The target was a NIPSNAP domain-containing protein from Bacillales.

Target sequence: MLYELRIYDVHSGKMKAIQDRFKDHVIPLFMNHGMKVLRFWEDADEANNRLYYLVEHADMQTRNLNYDRFRNDPEWIEVKRISELEGPIVYKQESVFLKNTDFFDNI

Starting nanobody, numbered sequentially along the chain: QWQLVESGGGLVQAGGSLRLSCTASGFTGSPDYMGWYRQTAGNEREWVAFILDGGNTAYADSVKGRFTISRDNAKNTVYLQMNSLKPEDTAVYYCAARPSGSYYYSWGQGTPVTVSS

Predicted starting complex, target first:
């Protein structure tokens, strides 16, 4: 299993907009393209205005194929366009790729 | 239980028109997504058009200017008006929808369309 922690730096006043976009469209689109979303968090320091979320993938090759299919999905393209008519929601995004350790497996 | 039923398929001559309908039942809200797909034997389903809850529409390049998607929220029905039909539009047409608050797309059984030259 490969895990991807995605980190969004969100424009001021856009945190509800990004969460609504995930809830209404992006989570279903990810799942339809084989990308399982596990959890969302906001940064506990609200001044950072960051959204974190964790995605599960089989491996890096599968992640790249599935993400490319999502990125080219006509539903995503239109949803992104309409949600950003007043400007972009996210100004920086990062990914951290992670693998399980053996010592803490909920055994 | 959530169900989609397509209708309006059939045999038509090239240059002709058909109107497909898809009625959703068993849910209590406007779907976030309603769309049409088509499939020929031995191939993957091809996206044709969709309409979002807010009314935004999009079309595959192969059907732009010929096909129009619309919805009637009072009837929970989506329509695909297919004009200037070509033999390459021959396929089984499937409706897909995603209810608000759901992570899953539901599919209809398909309605066959044959366009003769």
């Amino acid at each position: 299993m490969l895990y991807e922690l995605r980190i969004y730096d969100v424009h001021s006043g856009k945190m509800k907009a990004i969460q609504d976009r995930f809830k209404d469209h992006v989570i279903p689109l990810f799942m339809n393209h084989g990308m399982k979303v596990l959890r969302f968090w906001e940064d506990a320091d609200e001044a950072n205005n960051r959204l974190y979320y964790l995605v599960e993938h089989a491996d890096m090759q599968t992640r790249n194929l599935n993400y490319d299919r999502f990125r080219n999905d006509p539903e995503w393209i239109e949803v992104k366009r309409i949600s950003e008519l007043e400007g972009p929601i996210v100004y920086k995004q990062e990914s951290v790729f992670l693998k399980n350790t053996d010592f803490f497996d909920n055994i | 239980q959530w169900q989609l039923v397509e209708s309006g398929g059939g045999l038509v001559q090239a240059g002709g028109s058909l109107r497909l309908s898809c009625t959703a039942s068993g849910f209590t809200g406007s779907p976030d997504y309603m769309g049409w797909y088509r499939q020929t034997a031995g191939n993957e389903r091809e996206w044709v058009a969709f309409i979002l809850d807010g009314g935004n529409t999009a079309y595959a390049d192969s059907v732009k200017g010929r096909f129009t998607i619309s919805r009637d929220n009072a009837k929970n029905t989506v329509y695909l008006q297919m004009n200037s039909l070509k033999p390459e539009d021959t396929a089984v047409y499937y409706c897909a929808a995603r209810p608000s608050g759901s992570y899953y797309y539901s599919w209809g059984q398909g309605t066959p369309v044959t366009v003769s030259s």

All structures and outcomes here were predicted by computation, and none was measured.

## Mutant 1

D32L replaced the binder's Asp32 in CDR1, which sat near the like-charged target Asp24. Y103K replaced a CDR3 tyrosine lying against target Ile27, Pro28 and Met31. The pair was predicted to impair binding, so the starting design remained the reference. Leu32 rested on target Asp24, while Lys103 reached only Met31. Losing hydrophobic contact may have outweighed any relief from charge repulsion.

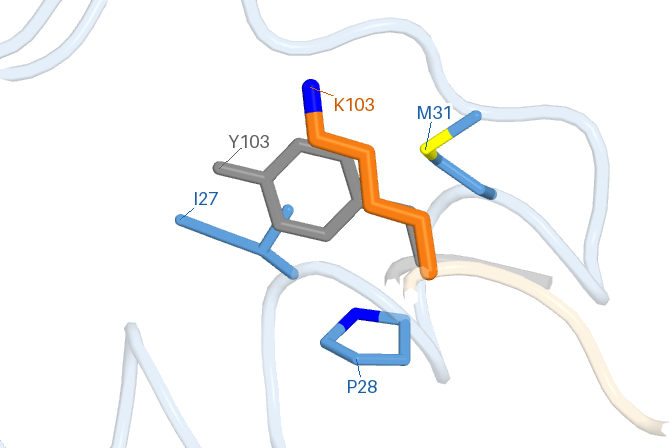
Y103K beside target Ile27, Pro28 and Met31, with the old side chain gray, the new one orange and target residues blue. The close-ups each come from a single predicted structure, whose polar contacts are dashed; the discussion ignores those that don't recur across predictions.

## Mutant 2

Y103K returned with Y33F, at a CDR1 ring touching target Glu75, and D53R, at a CDR2 position with no stable contact. The modelled interaction got stronger, and this mutant became the reference. Phe33 stayed against target Glu75, Lys103 touched Ile27 and Met31, and Arg53 formed a salt bridge with Asp24. Reversing a charge near that acid plausibly helped, though no edit was tested alone.

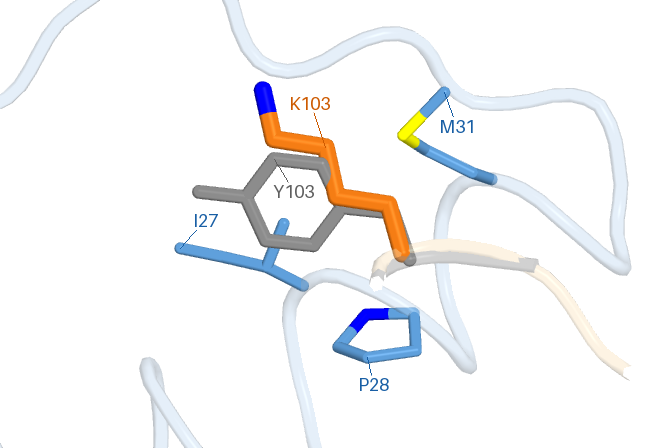
Y103K with target Ile27, Pro28 and Met31.

## Mutant 3

D32L again removed the acid near target Asp24, while P99Q replaced a CDR3 proline that had no lasting target contact. This combination was computed to be strongly unfavorable. Leu32 lay against target Asp24 and His25, binder Ser100 gained a hydrogen bond to Asp24, and Gln99 found no partner. These contacts did not explain the loss.

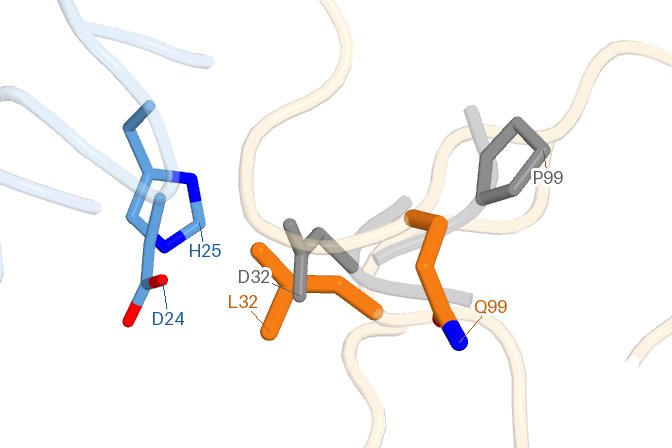
D32L and P99Q with target Asp24 and His25.

## Mutant 4

D32L, next to target Asp24, was combined with M34F in CDR1 and G54D in CDR2, where neither old residue consistently touched the target. Predicted binding was severely impaired. The nanobody could not be placed reliably, leaving no contacts to interpret.

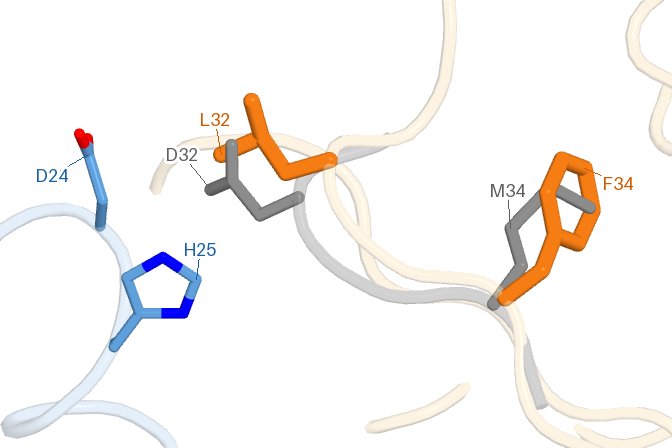
D32L and M34F overlaid on the reference pose, with target Asp24 and His25.

## Mutant 5

D32N neutralized the acid near target Asp24. In CDR3, K103Y replaced the lysine on target Ile27 and Met31, and Y104G removed a ring that also touched Met31. The modelled interaction became much weaker, with no dependable binding geometry. Glycine may have both uncovered the methionine and loosened the loop, but its effect was not isolated.

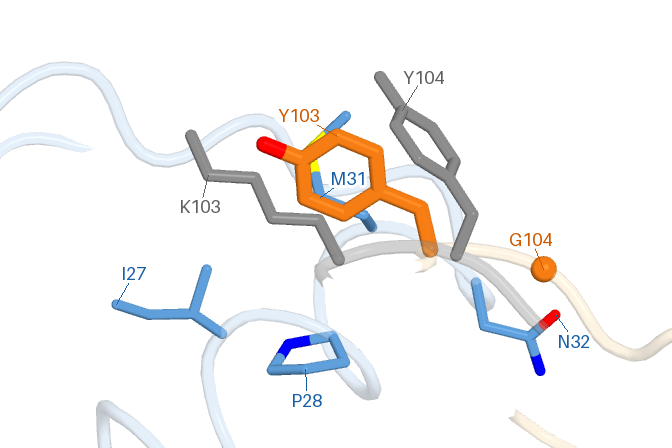
K103Y and Y104G with target Ile27, Pro28, Met31 and Asn32.

## Mutant 6

F33H changed the ring against target Glu75. R98M replaced a CDR3 arginine that hydrogen-bonded to target His25 and the Asp24 backbone, rested on Pro28 and formed a salt bridge with Glu75. The edits were computed to be highly unfavorable, and the binder's position became uncertain. Methionine offers neither arginine's charge nor its hydrogen-bond donors, a likely cause, although His33 may have contributed.

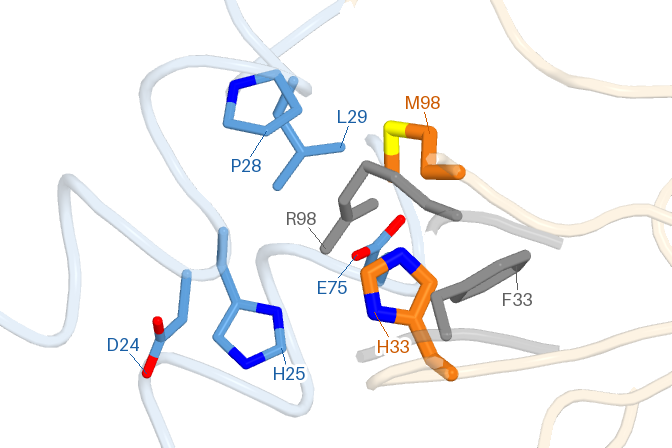
R98M and F33H overlaid on the reference pose, with target Asp24, His25, Pro28, Leu29 and Glu75.

## Mutant 7

D32L, beside target Asp24, was paired with G54D, at a glycine without a regular partner. Together they were predicted to impair binding greatly, and no trustworthy complex emerged. The loss seen in mutant 4 therefore did not require M34F.

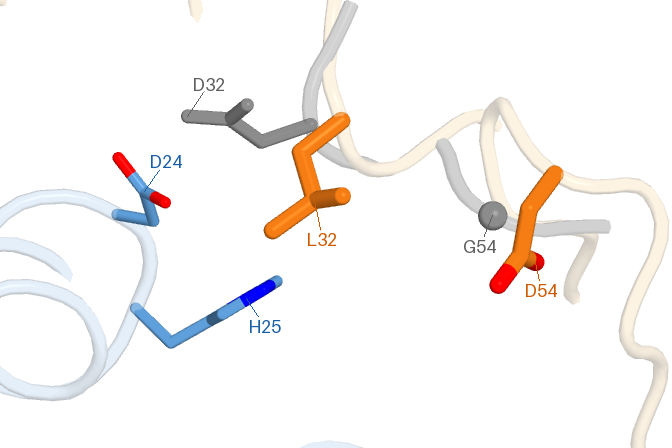
D32L and G54D overlaid on the reference pose, with target Asp24 and His25.

## Mutant 8

D32N removed the charge near target Asp24, while F33Y and K103Y restored the starting tyrosines, one at a contact with target Glu75 and the other with Ile27 and Met31. The modelled interaction weakened. Asn32 touched target Asp24, Tyr33 kept Glu75, and Tyr103 added Pro28 to its partners. Contacts alone gave no reason for the decline.

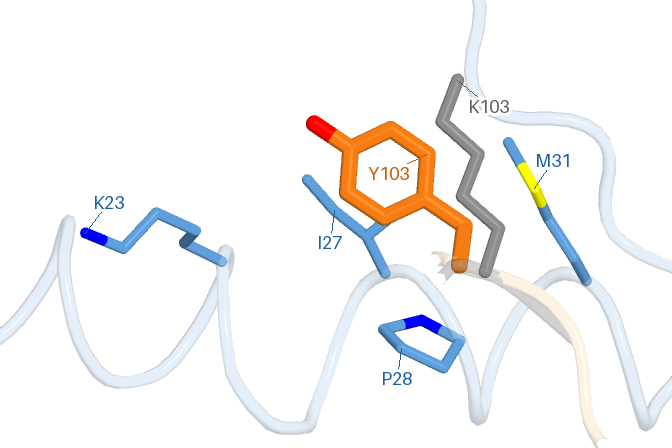
K103Y with target Lys23, Ile27, Pro28 and Met31.

## Mutant 9

D32L, G54D and P99Q came together, replacing the acid near target Asp24 and two residues without stable contacts. The trio was computed to be favorable and was carried forward in the new reference. Leu32 met target Asp24, while binder Asp54 and Gln99 remained unengaged. The nanobody shifted: framework Tyr37 and Trp47 gained contact with target Glu75, Tyr37 also hydrogen-bonding to it, and binder Phe50 left target Pro74. Since D32L had fared badly with either companion alone, the gain probably depended on the combination and its altered pose.

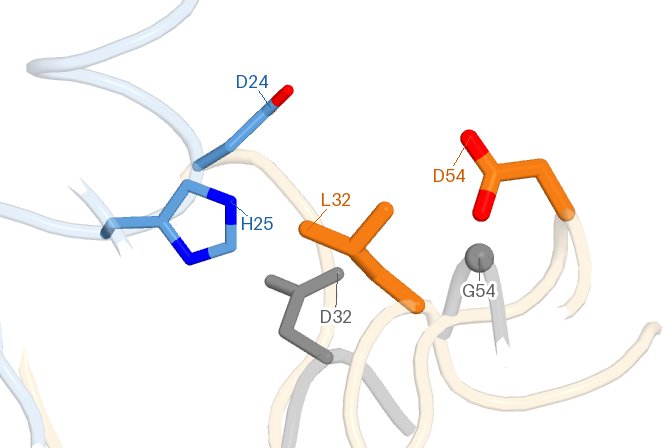
D32L and G54D with target Asp24 and His25.

## Mutant 10

L32I altered the leucine on target Asp24, and Y104R replaced a ring that now only grazed target Pro28 and Met31. Y105F removed the hydroxyl from a CDR3 tyrosine that touched target Pro28, Asn32 and Glu75 and hydrogen-bonded to the last. The prediction was a sharp impairment of binding, with no well-defined pose. Losing that hydrogen bond was one plausible cause, and losing the ring at binder position 104 another.

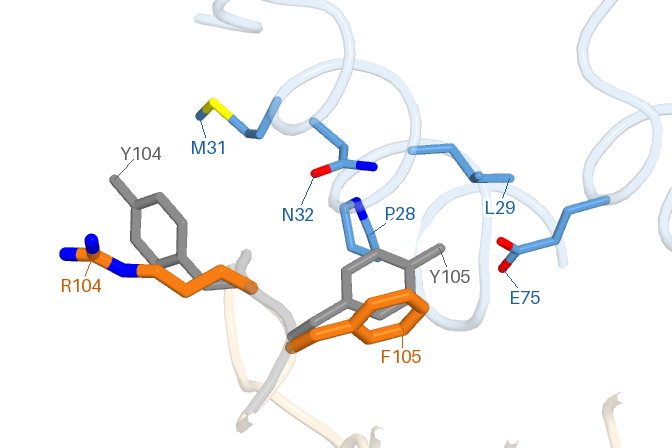
Y105F and Y104R overlaid on the reference pose, with target Pro28, Leu29, Met31, Asn32 and Glu75.

## Mutant 11

M34F replaced a methionine with no persistent target contact, and T57R a CDR2 threonine that brushed target Arg81 and Ile82. These edits were predicted to improve binding, making this mutant the reference. Phe34 gained no partner and Arg57 only skimmed target Ile82, so direct contacts did not account for the gain. Better internal packing or longer-range attraction to the acidic site were possibilities.

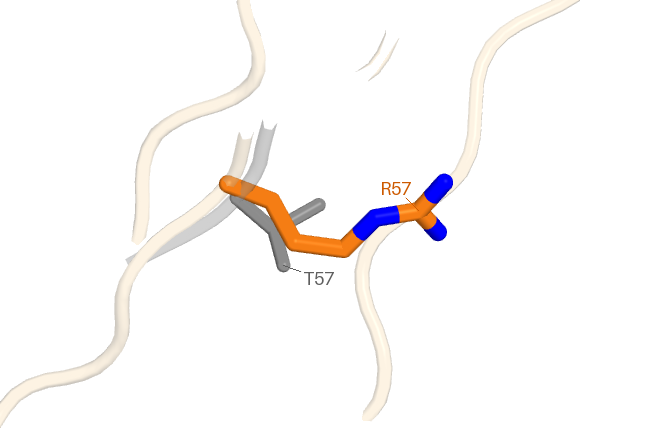
T57R, with no target residue near enough to be drawn.

## Mutant 12

F33L removed the ring on target Glu75, L52N changed a CDR2 leucine against target His25, and S100T changed a CDR3 serine hydrogen-bonded to target Asp24. A far weaker modelled interaction resulted, and the binder's placement was unresolved. Poorer nonpolar packing or crowding by threonine's extra methyl group could have been responsible.

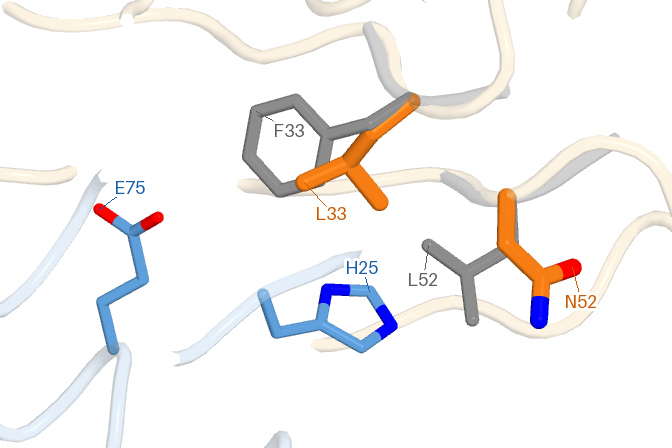
F33L and L52N overlaid on the reference pose, with target His25 and Glu75.

## Mutant 13

R57Y, S100Q and K103L replaced residues that, respectively, skimmed target Ile82, hydrogen-bonded to Asp24 and leaned on Ile27. The set was computed to be very unfavorable. Gln100 kept the bond to target Asp24, but Tyr57 and Leu103 made only glancing contacts. Binder Leu32 gained target His25 and Phe50 regained Pro74, while Tyr37 and Trp47 lost target Glu75. This suggested that the shift of mutant 9 had been partly undone.

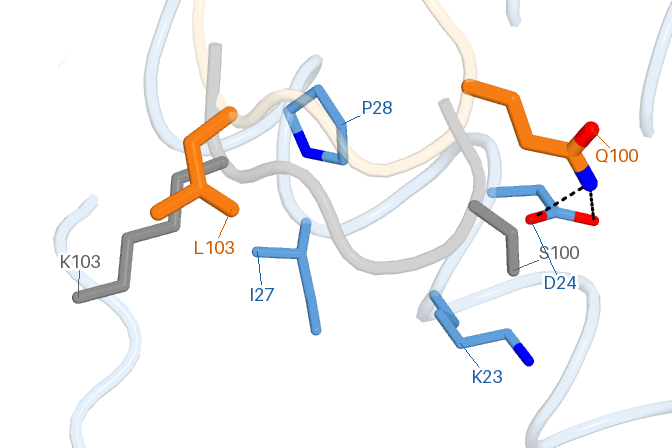
K103L and S100Q with target Lys23, Asp24, Ile27 and Pro28.

## Mutant 14

F33Y added a hydroxyl to the ring on target Glu75. R53S replaced an arginine that by now had lost its salt bridge, and R57T one at the edge of target Ile82. Predicted binding was essentially unchanged, and the reference was kept. Tyr33 hydrogen-bonded to target Glu75, while binder Tyr105 lost its packing against that residue. Neither arginine seemed essential here, though the new bond may have offset their removal.

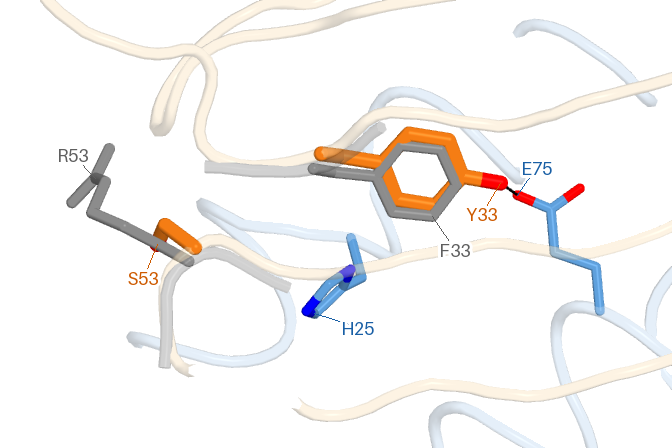
F33Y and R53S with target His25 and Glu75.

## Mutant 15

L32S, F33Y and K103Y changed the residues resting on target Asp24, Glu75 and Ile27, respectively. The result was computed to be about neutral and was not adopted. Ser32 had no stable partner, Tyr33 touched target His25 and hydrogen-bonded to Glu75, and Tyr103 spread across target Ile27, Met31, Lys36 and Val37, hydrogen-bonding to the Val37 backbone.

Elsewhere, binder Phe50 traded target Glu78 and Ile82 for His25, and Tyr37 lost its packing against Glu75. Target Glu78 formed a salt bridge with binder Lys64 but also neared the like-charged binder Asp61. Gains and losses apparently cancelled.

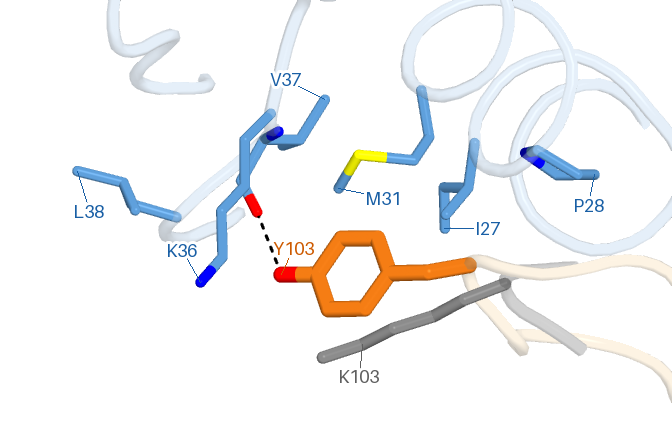
K103Y with target Ile27, Pro28, Met31, Lys36, Val37 and Leu38.

## Mutant 16

F33H changed the ring on target Glu75, A58T enlarged a CDR2 alanine against target Glu78, and R98N shortened the arginine linking target Asp24, His25, Pro28 and Glu75. The modelled interaction weakened drastically, and no credible pose remained. Asparagine was probably too short to maintain that network, and lacked the charge. As in mutant 6, however, F33H accompanied the loss of Arg98, so their effects could not be separated.

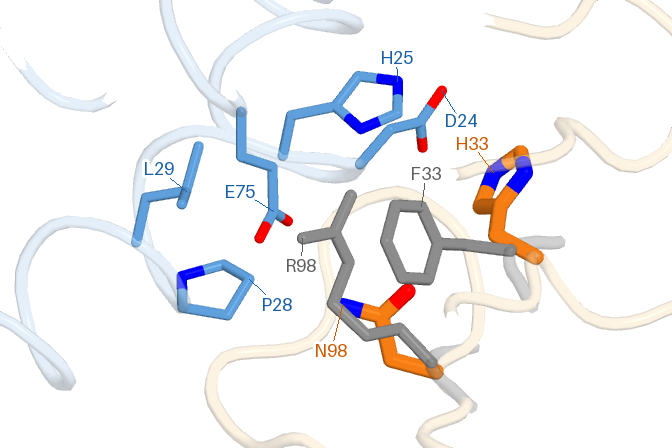
R98N and F33H overlaid on the reference pose, with target Asp24, His25, Pro28, Leu29 and Glu75.

## The final design and what the predictions favored

Mutant 11 was the best overall, with a confidently modelled interface and much better predicted binding than the start. It carried D32L, Y33F, M34F, D53R, G54D, T57R, P99Q and Y103K.

Final sequence: QWQLVESGGGLVQAGGSLRLSCTASGFTGSPLFFGWYRQTAGNEREWVAFILRDGNRAYADSVKGRFTISRDNAKNTVYLQMNSLKPEDTAVYYCAARQSGSKYYSWGQGTPVTVSS

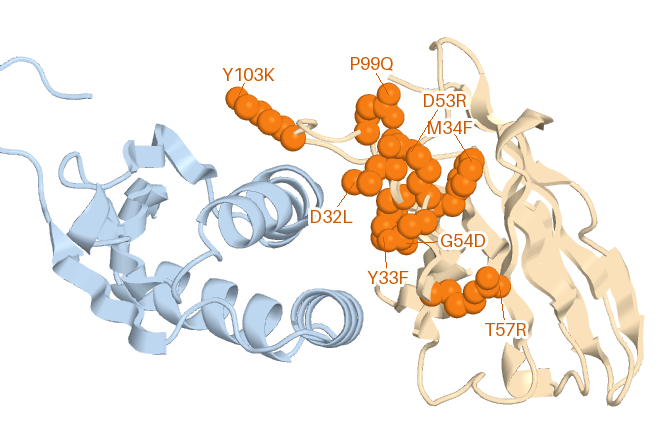
The final complex, with the target pale blue, the binder pale orange and side chains that differ from the start as orange spheres.

The predictions favored a binder spanning two helical stretches of the target, Lys23 to Asn32 and Pro74 to Ile82. Binder Arg98 and Tyr105 reached both, arguing for a long positive side chain at 98 and a hydrogen-bonding ring at 105. Target Glu75 was further enclosed by binder Tyr37, Trp47, Phe50 and position 33, where phenylalanine or tyrosine could serve. Binder Phe50, Asn56 and Ala58 together covered target Glu78, Val79 and Ile82.

Along the first stretch, the favored arrangement placed binder Leu32 and a hydrogen-bonding Ser100 at target Asp24, nonpolar Leu52 on His25, Lys103 on Ile27 and aromatic Tyr104 on Met31. Binder Gly101 and target Lys23 shared a backbone hydrogen bond. Preferences at binder positions 32, 53, 57 and 103 appeared looser or dependent on context.

The predictions argued against combinations that removed the binder's Arg98, the rings at 33 or 104, Leu52 or the Tyr105 hydroxyl, although none of these losses was tested singly. They also favored introducing D32L, G54D and P99Q together, and avoiding D32L with only one of the other two.